Interviewer: We have a 71-residue minibinder against a DUF6810 domain-containing protein from Chloroflexota.

The target sequence is: MRTLQTTALAIFAIASLVACNSTTKTGVEQDGQFPRITANLEKFTIEDFLSLGFKMAKDYDVEGLTAAQSAIYGFWKPLGDESVDYEIRFYASHDDAIENGIYFADEVTGDNALLSDKDVTWKEGTRDRRTSGFTQNGGGGSLAPKYADYIIYANVIVLCQGRDKNQSIERCGAIITALK

The starting design is: MEIEVRVFEDKDGNLVVILIARTKKGRILEDVYKSNNWTLEDVKQVIKKNFDSFIEEAKELVEEEEEEEEQ

Predicted structure:
Amino acid sequence: MRTLQTTALAIFAIASLVACNSTTKTGVEQDGQFPRITANLEKFTIEDFLSLGFKMAKDYDVEGLTAAQSAIYGFWKPLGDESVDYEIRFYASHDDAIENGIYFADEVTGDNALLSDKDVTWKEGTRDRRTSGFTQNGGGGSLAPKYADYIIYANVIVLCQGRDKNQSIERCGAIITALK
Amino acid sequence: MEIEVRVFEDKDGNLVVILIARTKKGRILEDVYKSNNWTLEDVKQVIKKNFDSFIEEAKELVEEEEEEEEQ
């Protein structure tokens, strides 16, 4: 009885700490992980992003990007010094972004991203969604996905450069927080 | 393969970056970036962010050209 209770308490305490700390592991001690999907009725425009100092480099042709009204590629400095690449896709509403945009965003983000214009459904910007391979965004050999993840906030889907999903989400949260 | 990077200001005041690759058979890969709200530091960033990826795509174009010669 004593031995079992002592073992169980130690295991539960360790597991509880690990479980709690697993969600706050590594880079986000402030519990600042930005939600991947945020529903609301806001309507953001390209001009809203430009007002933050976003540096647009291309305005994509959205033919074949179902229901998107526009899509841009550019860069912005979420931490003031490091320039980060973003792609922003604009929809008429949050529901349009959810219903029509997830398939296309999933196709070109993360470890299973399709990197060739022969494989993707919407080919515009394919070159811009690739980077030279590693060590994570530097130096070369084989191509890798530039965007490890995306968020959906109101009427926009934002693809955010990152070495992994956590960094991408953090950088997505930074630009959305700046808009608010 | 020949690689060219062009940087200039166009007649409308945009800063323009063009990445160009030319194969031996005269195929051209071209990527154009421009904006009216850039500084020269932004131009450097555009090149830094896109050059290696552009070179990898240019290598794919050379491979396609070589495959077509074999057919």

How does it sit?

Designer: Every structure and binding effect here is computed by a model, with nothing measured. The binder uses its third strand, the following loop and a helix. Its D31, Y33, S35, N37 and W38 lie along the target's K55 to K58. On the helix, D42, K49 and E57 form salt bridges with the target's K55, D85, and R127 and R130, respectively, while V46 rests on the target's F75.

Interviewer: Tighter or looser binding after D31K with K49H?

Designer: Much looser, by prediction, and the model finds no reliable placement for the binder. D31 had salt bridges to the target's K58 and R127, so lysine probably meets repulsion there. K49 paired with the target's D85, which a shorter, mostly neutral histidine may not manage. Either mutation could be responsible, and the start remains the parent sequence.

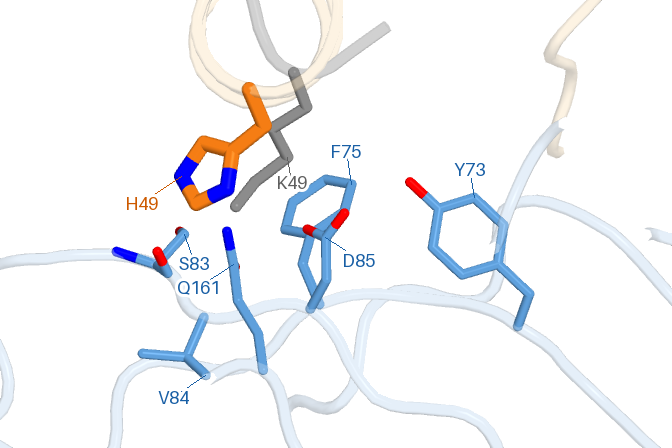
K49H near the target's F75, S83 and D85, with the old side chain gray, the new one orange and target residues blue. Here and below, any dashes link polar atoms that lie close in one sampled model; the discussion ignores those that don't recur across predictions.

Interviewer: Would K24D hurt the binder's grip on the target?

Designer: No, binding is expected to hold steady. Neither residue at this loop position keeps up any contact with the target, which probably explains why reversing the charge matters so little. We keep K24.

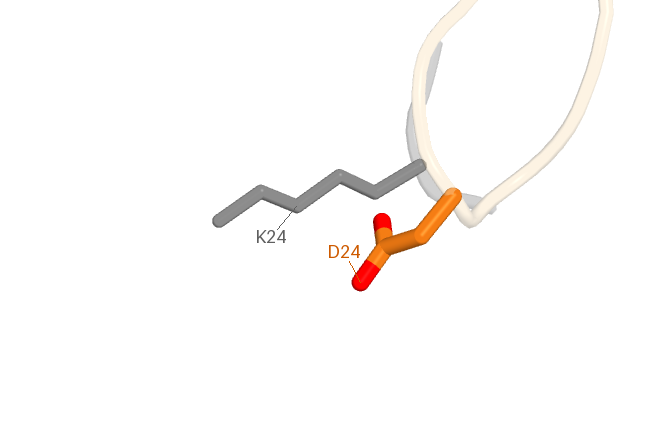
K24D, with no target residue near enough to draw.

Interviewer: What's the verdict on Y33M?

Designer: Favorable: stronger predicted binding. On the third strand, Y33 lay against the target's K58 and Y73 and hydrogen-bonded to its D128. Methionine keeps only K58, and the binder's Q45 also leaves the target's F75. Those losses don't explain a gain, though the site may prefer a nonpolar side chain without a hydroxyl. M33 enters the parent sequence.

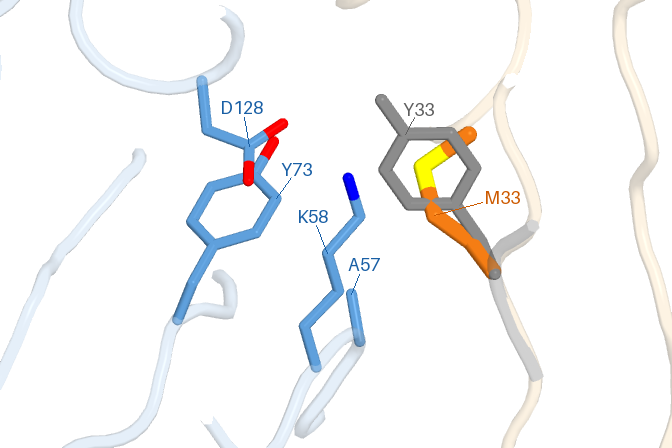
Y33M beside the target's A57, K58, Y73 and D128.

Interviewer: Consider D52G. Does it raise, lower or preserve binding?

Designer: The model says it raises it. This helix position only grazes the target's S132, and with glycine its F134 too. Elsewhere, the binder's Q45 returns to the target's F75, and its F54 meets the target's R127. Glycine usually costs helix stability, but removing the aspartate may let this helix settle better against the target. G52 is carried forward.

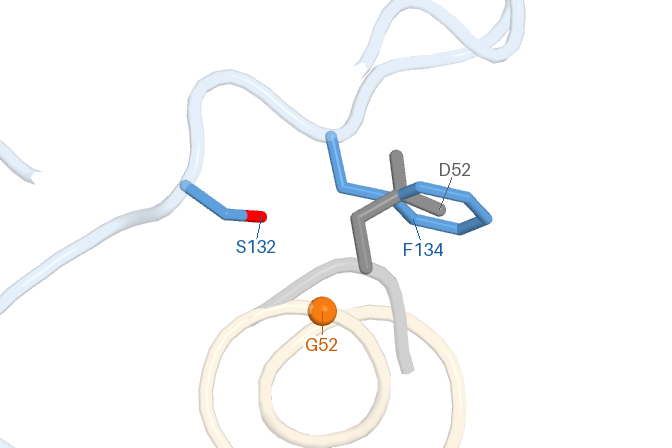
D52G near the target's S132 and F134.

Interviewer: Is D31N together with K49Q worth it?

Designer: Probably, yes. A gain in binding is predicted. N31 trades two salt bridges for a hydrogen bond to the target's K58, still leans on R127, and no longer puts a negative charge beside the target's D128. Q49 gives up the lysine's salt bridge to D85 and its contacts with F75 and S83, but stays against D85 and hydrogen-bonds to the target's Q161.

Nearby, the binder's E30, Q45 and S53 gain contacts, while M33, F54 and E60 each lose one. Neutral amides may suit these mixed polar surroundings, but this design can't divide the credit. Both join the parent sequence.

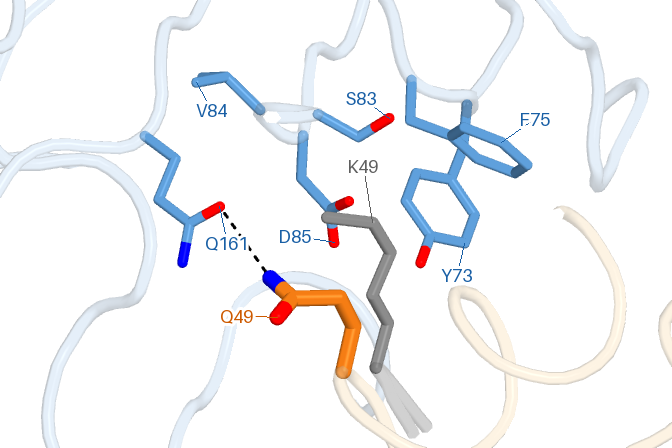
K49Q among the target's F75, S83, D85 and Q161.

Interviewer: If we go back with Q49K alone, does the binder hold on any differently?

Designer: Yes, its predicted hold weakens. Lysine recovers the salt bridge to the target's D85, the contact with F75 and the hydrogen bond to the S83 backbone. It loses the bond to Q161, and the binder's Q45 slips off S83. With N31 present, then, glutamine is the better choice, perhaps because its amide pairs with Q161 and leaves no charge to strip of water. Q49 stays.

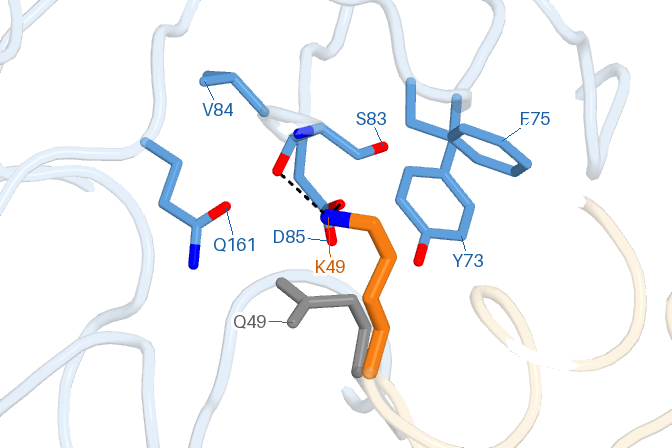
Q49K with the target's F75, S83, D85 and Q161.

Interviewer: Tighter or looser after M33F and E60Q?

Designer: Tighter, as modelled. M33 touched only the target's K58, whereas phenylalanine covers A57, K58 and Y73. Farther along the helix, E60 brushed the target's R130 and L143, and Q60 brushes just L143. Hydrogen bonds also appear from the binder's N31, N50 and S53 to the target's D128, K146 and R130 backbone, respectively.

A ring without a hydroxyl plausibly fills this patch while leaving D128 to N31, although E60Q may contribute too. The parent sequence takes both.

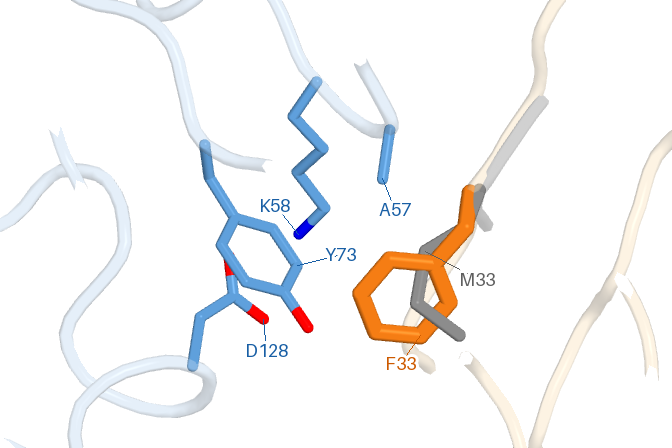
M33F against the target's A57, K58 and Y73, with D128 nearby.

Interviewer: Would D42A hurt the grip?

Designer: Yes, it is predicted to weaken binding greatly, leaving the model unsure where the binder sits. D42, early in the helix, lay against the target's K55 and F75 and formed a salt bridge with K55. Alanine has neither the charge nor the reach, so this pairing looks like an anchor. We keep D42.

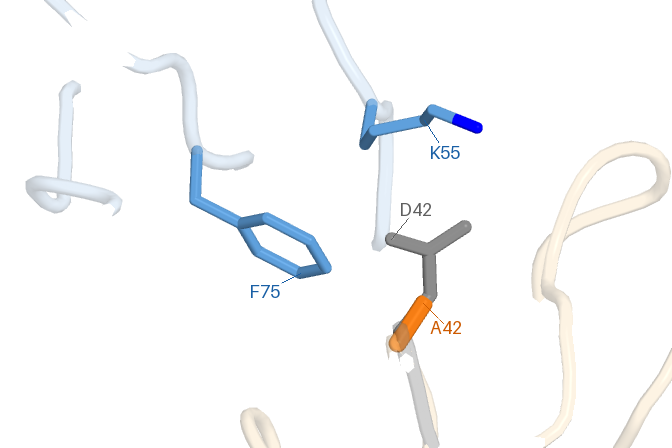
D42A laid onto the earlier design's pose, beside the target's K55 and F75.

Interviewer: What's the verdict on Q45E with S53A?

Designer: Indifferent: no real change in computed binding. Both are on the helix. E45 rests on the target's F75 and S83 just as glutamine did. A53 loses the hydrogen bond to the target's R130 backbone but still fits against R130 and T131. That bond seems dispensable, unless the mutations offset each other. Neither is kept.

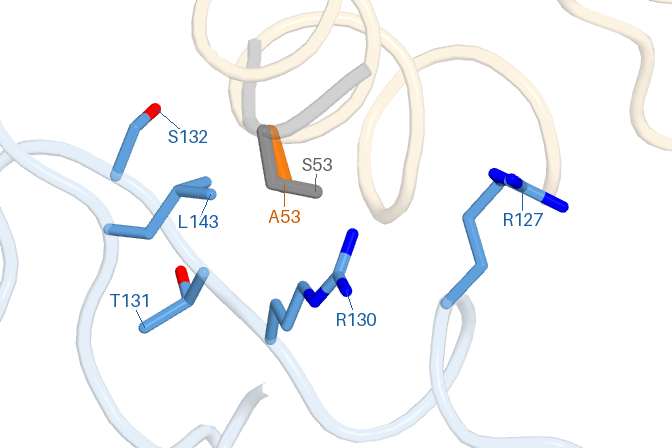
S53A next to the target's R130 and T131.

Interviewer: Consider N50F with E56S. What happens to binding?

Designer: The pair lowers it sharply in the prediction. N50, in the middle of the helix, hydrogen-bonded to the target's Y73 and K146. Phenylalanine can do neither, and instead presses on Y73 and the charged D128. E56 lay against the target's G141 and L143; serine keeps L143 and bonds to the backbone of G140 and G141. The binder's S53 also loses its bond to R130, and its F54 leaves R127.

I suspect the bulky ring in a polar site, but two things changed at once. The parent sequence stands.

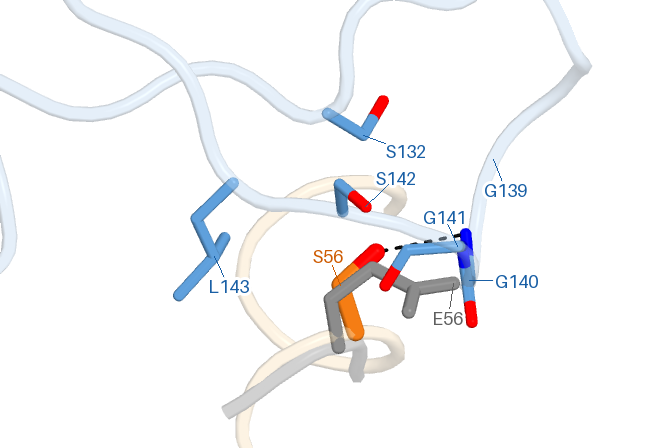
E56S near the target's G140, G141 and L143.

Interviewer: Is Q49Y worth it?

Designer: Probably not; binding is predicted to fall. Tyrosine lies against the target's S83 and D85 and hydrogen-bonds to the S83 backbone, but loses Q161. Lysine made a similar trade and also fell behind, which suggests Q161 is the more useful partner. Glutamine remains.

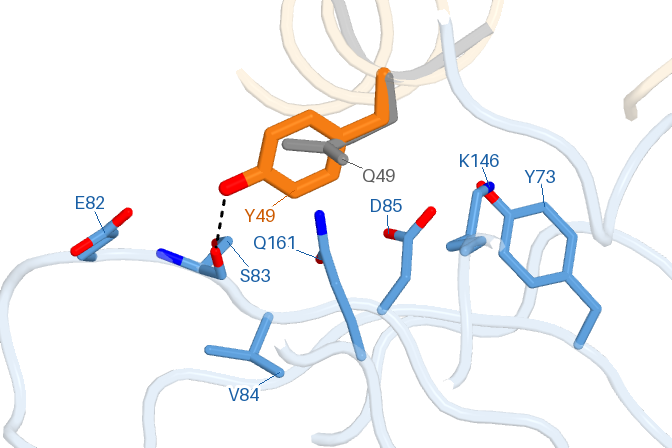
Q49Y beside the target's S83, D85 and Q161.

Interviewer: If we swap in E56T, does the binder hold on any differently?

Designer: Not really; the prediction is about the same as before. Threonine keeps the glutamate's contacts with the target's G141 and L143 and adds S142. The negative charge seems unnecessary against this uncharged stretch. We stay with E56.

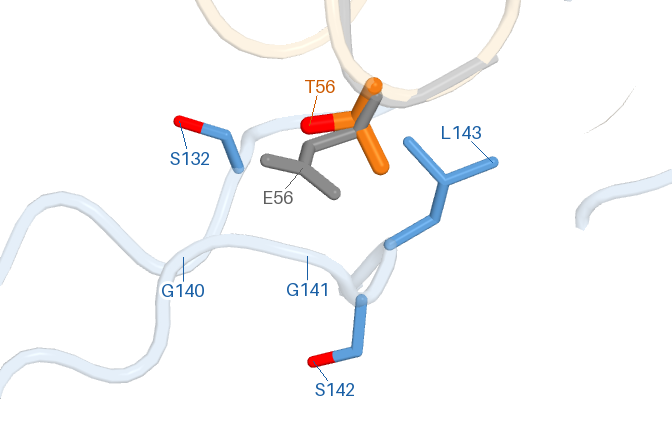
E56T alongside the target's G141, S142 and L143.

Interviewer: Tighter or looser after E56A?

Designer: Neither, really, according to the model. Alanine loses the target's G141 and touches only L143, so most of the glutamate side chain appears to add little. That points further toward N50F as the cause of the earlier drop, though E56S has no design of its own to confirm it. The parent sequence is unchanged.

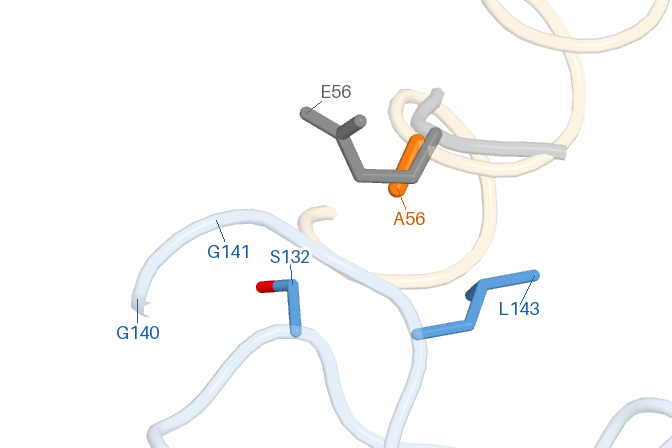
E56A near the target's G141 and L143.

Interviewer: Would E30N with V32Q hurt the grip?

Designer: No, predicted binding stays level. Both flank N31 on the third strand. Position 30 goes from glancing contact with the target's R127 to a hydrogen bond through its own backbone, and position 32 only skims the target's K58 either way. Neighboring side chains alternate sides of a strand, so these two probably face away from the interface. Neither is adopted.

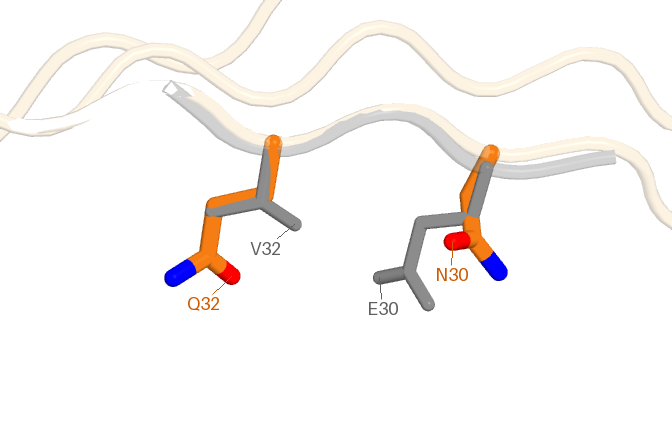
E30N and V32Q, with no target residue close enough to show.

Interviewer: What's the verdict on E56D?

Designer: Indifferent: the model expects no real change. The shorter acid keeps the target's G141 and L143 and adds a hydrogen bond to its S132. At a position this tolerant, an extra bond may simply replace one to water. E56 stays.

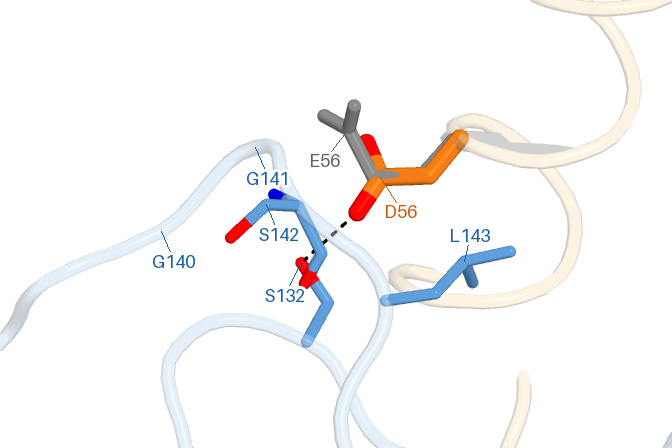
E56D near the target's S132, G141 and L143.

Interviewer: Which design comes out best overall?

Designer: The one carrying D31N, Y33F, K49Q, D52G and E60Q. It is predicted to bind far better than the start, with a confidently modelled interface.

Its sequence is: MEIEVRVFEDKDGNLVVILIARTKKGRILENVFKSNNWTLEDVKQVIKQNFGSFIEEAKQLVEEEEEEEEQ

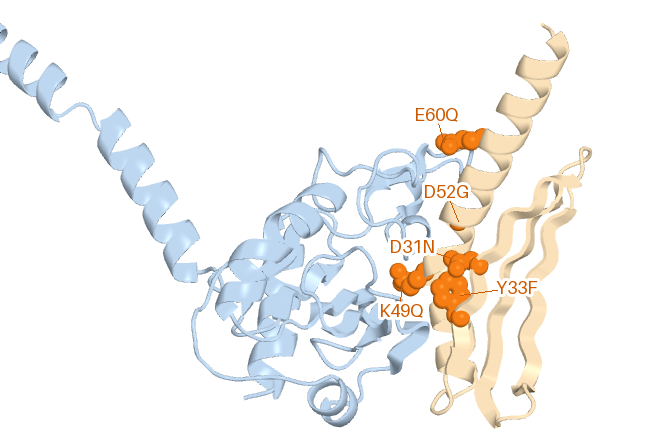
The final complex, with the target pale blue, the binder pale orange and the side chains that differ from the start as orange spheres.

Interviewer: So what does this target want from a binder?

Designer: The predictions favor an acid at binder position 42 for the target's K55, and a nonpolar side chain at 33, phenylalanine in the best design, over A57, K58 and Y73. They favor glutamine at 49, reaching Q161, and keeping asparagine at 50 for Y73 and K146. Asparagine at 31 fits between K58 and D128, though its separate benefit is unknown, and glycine beats aspartate at 52. The binder's W38, V46 and E57 also hold their contacts, but no mutation probes them.

Binder positions 24 and 56 look tolerant, and so, judging only from paired mutations, do 30, 32, 45 and 53. The predictions argue against alanine at 42 and lysine or tyrosine at 49. With less certainty, since each came with a second mutation, they also warn against a positive charge at 31, histidine at 49 and a bulky ring at 50.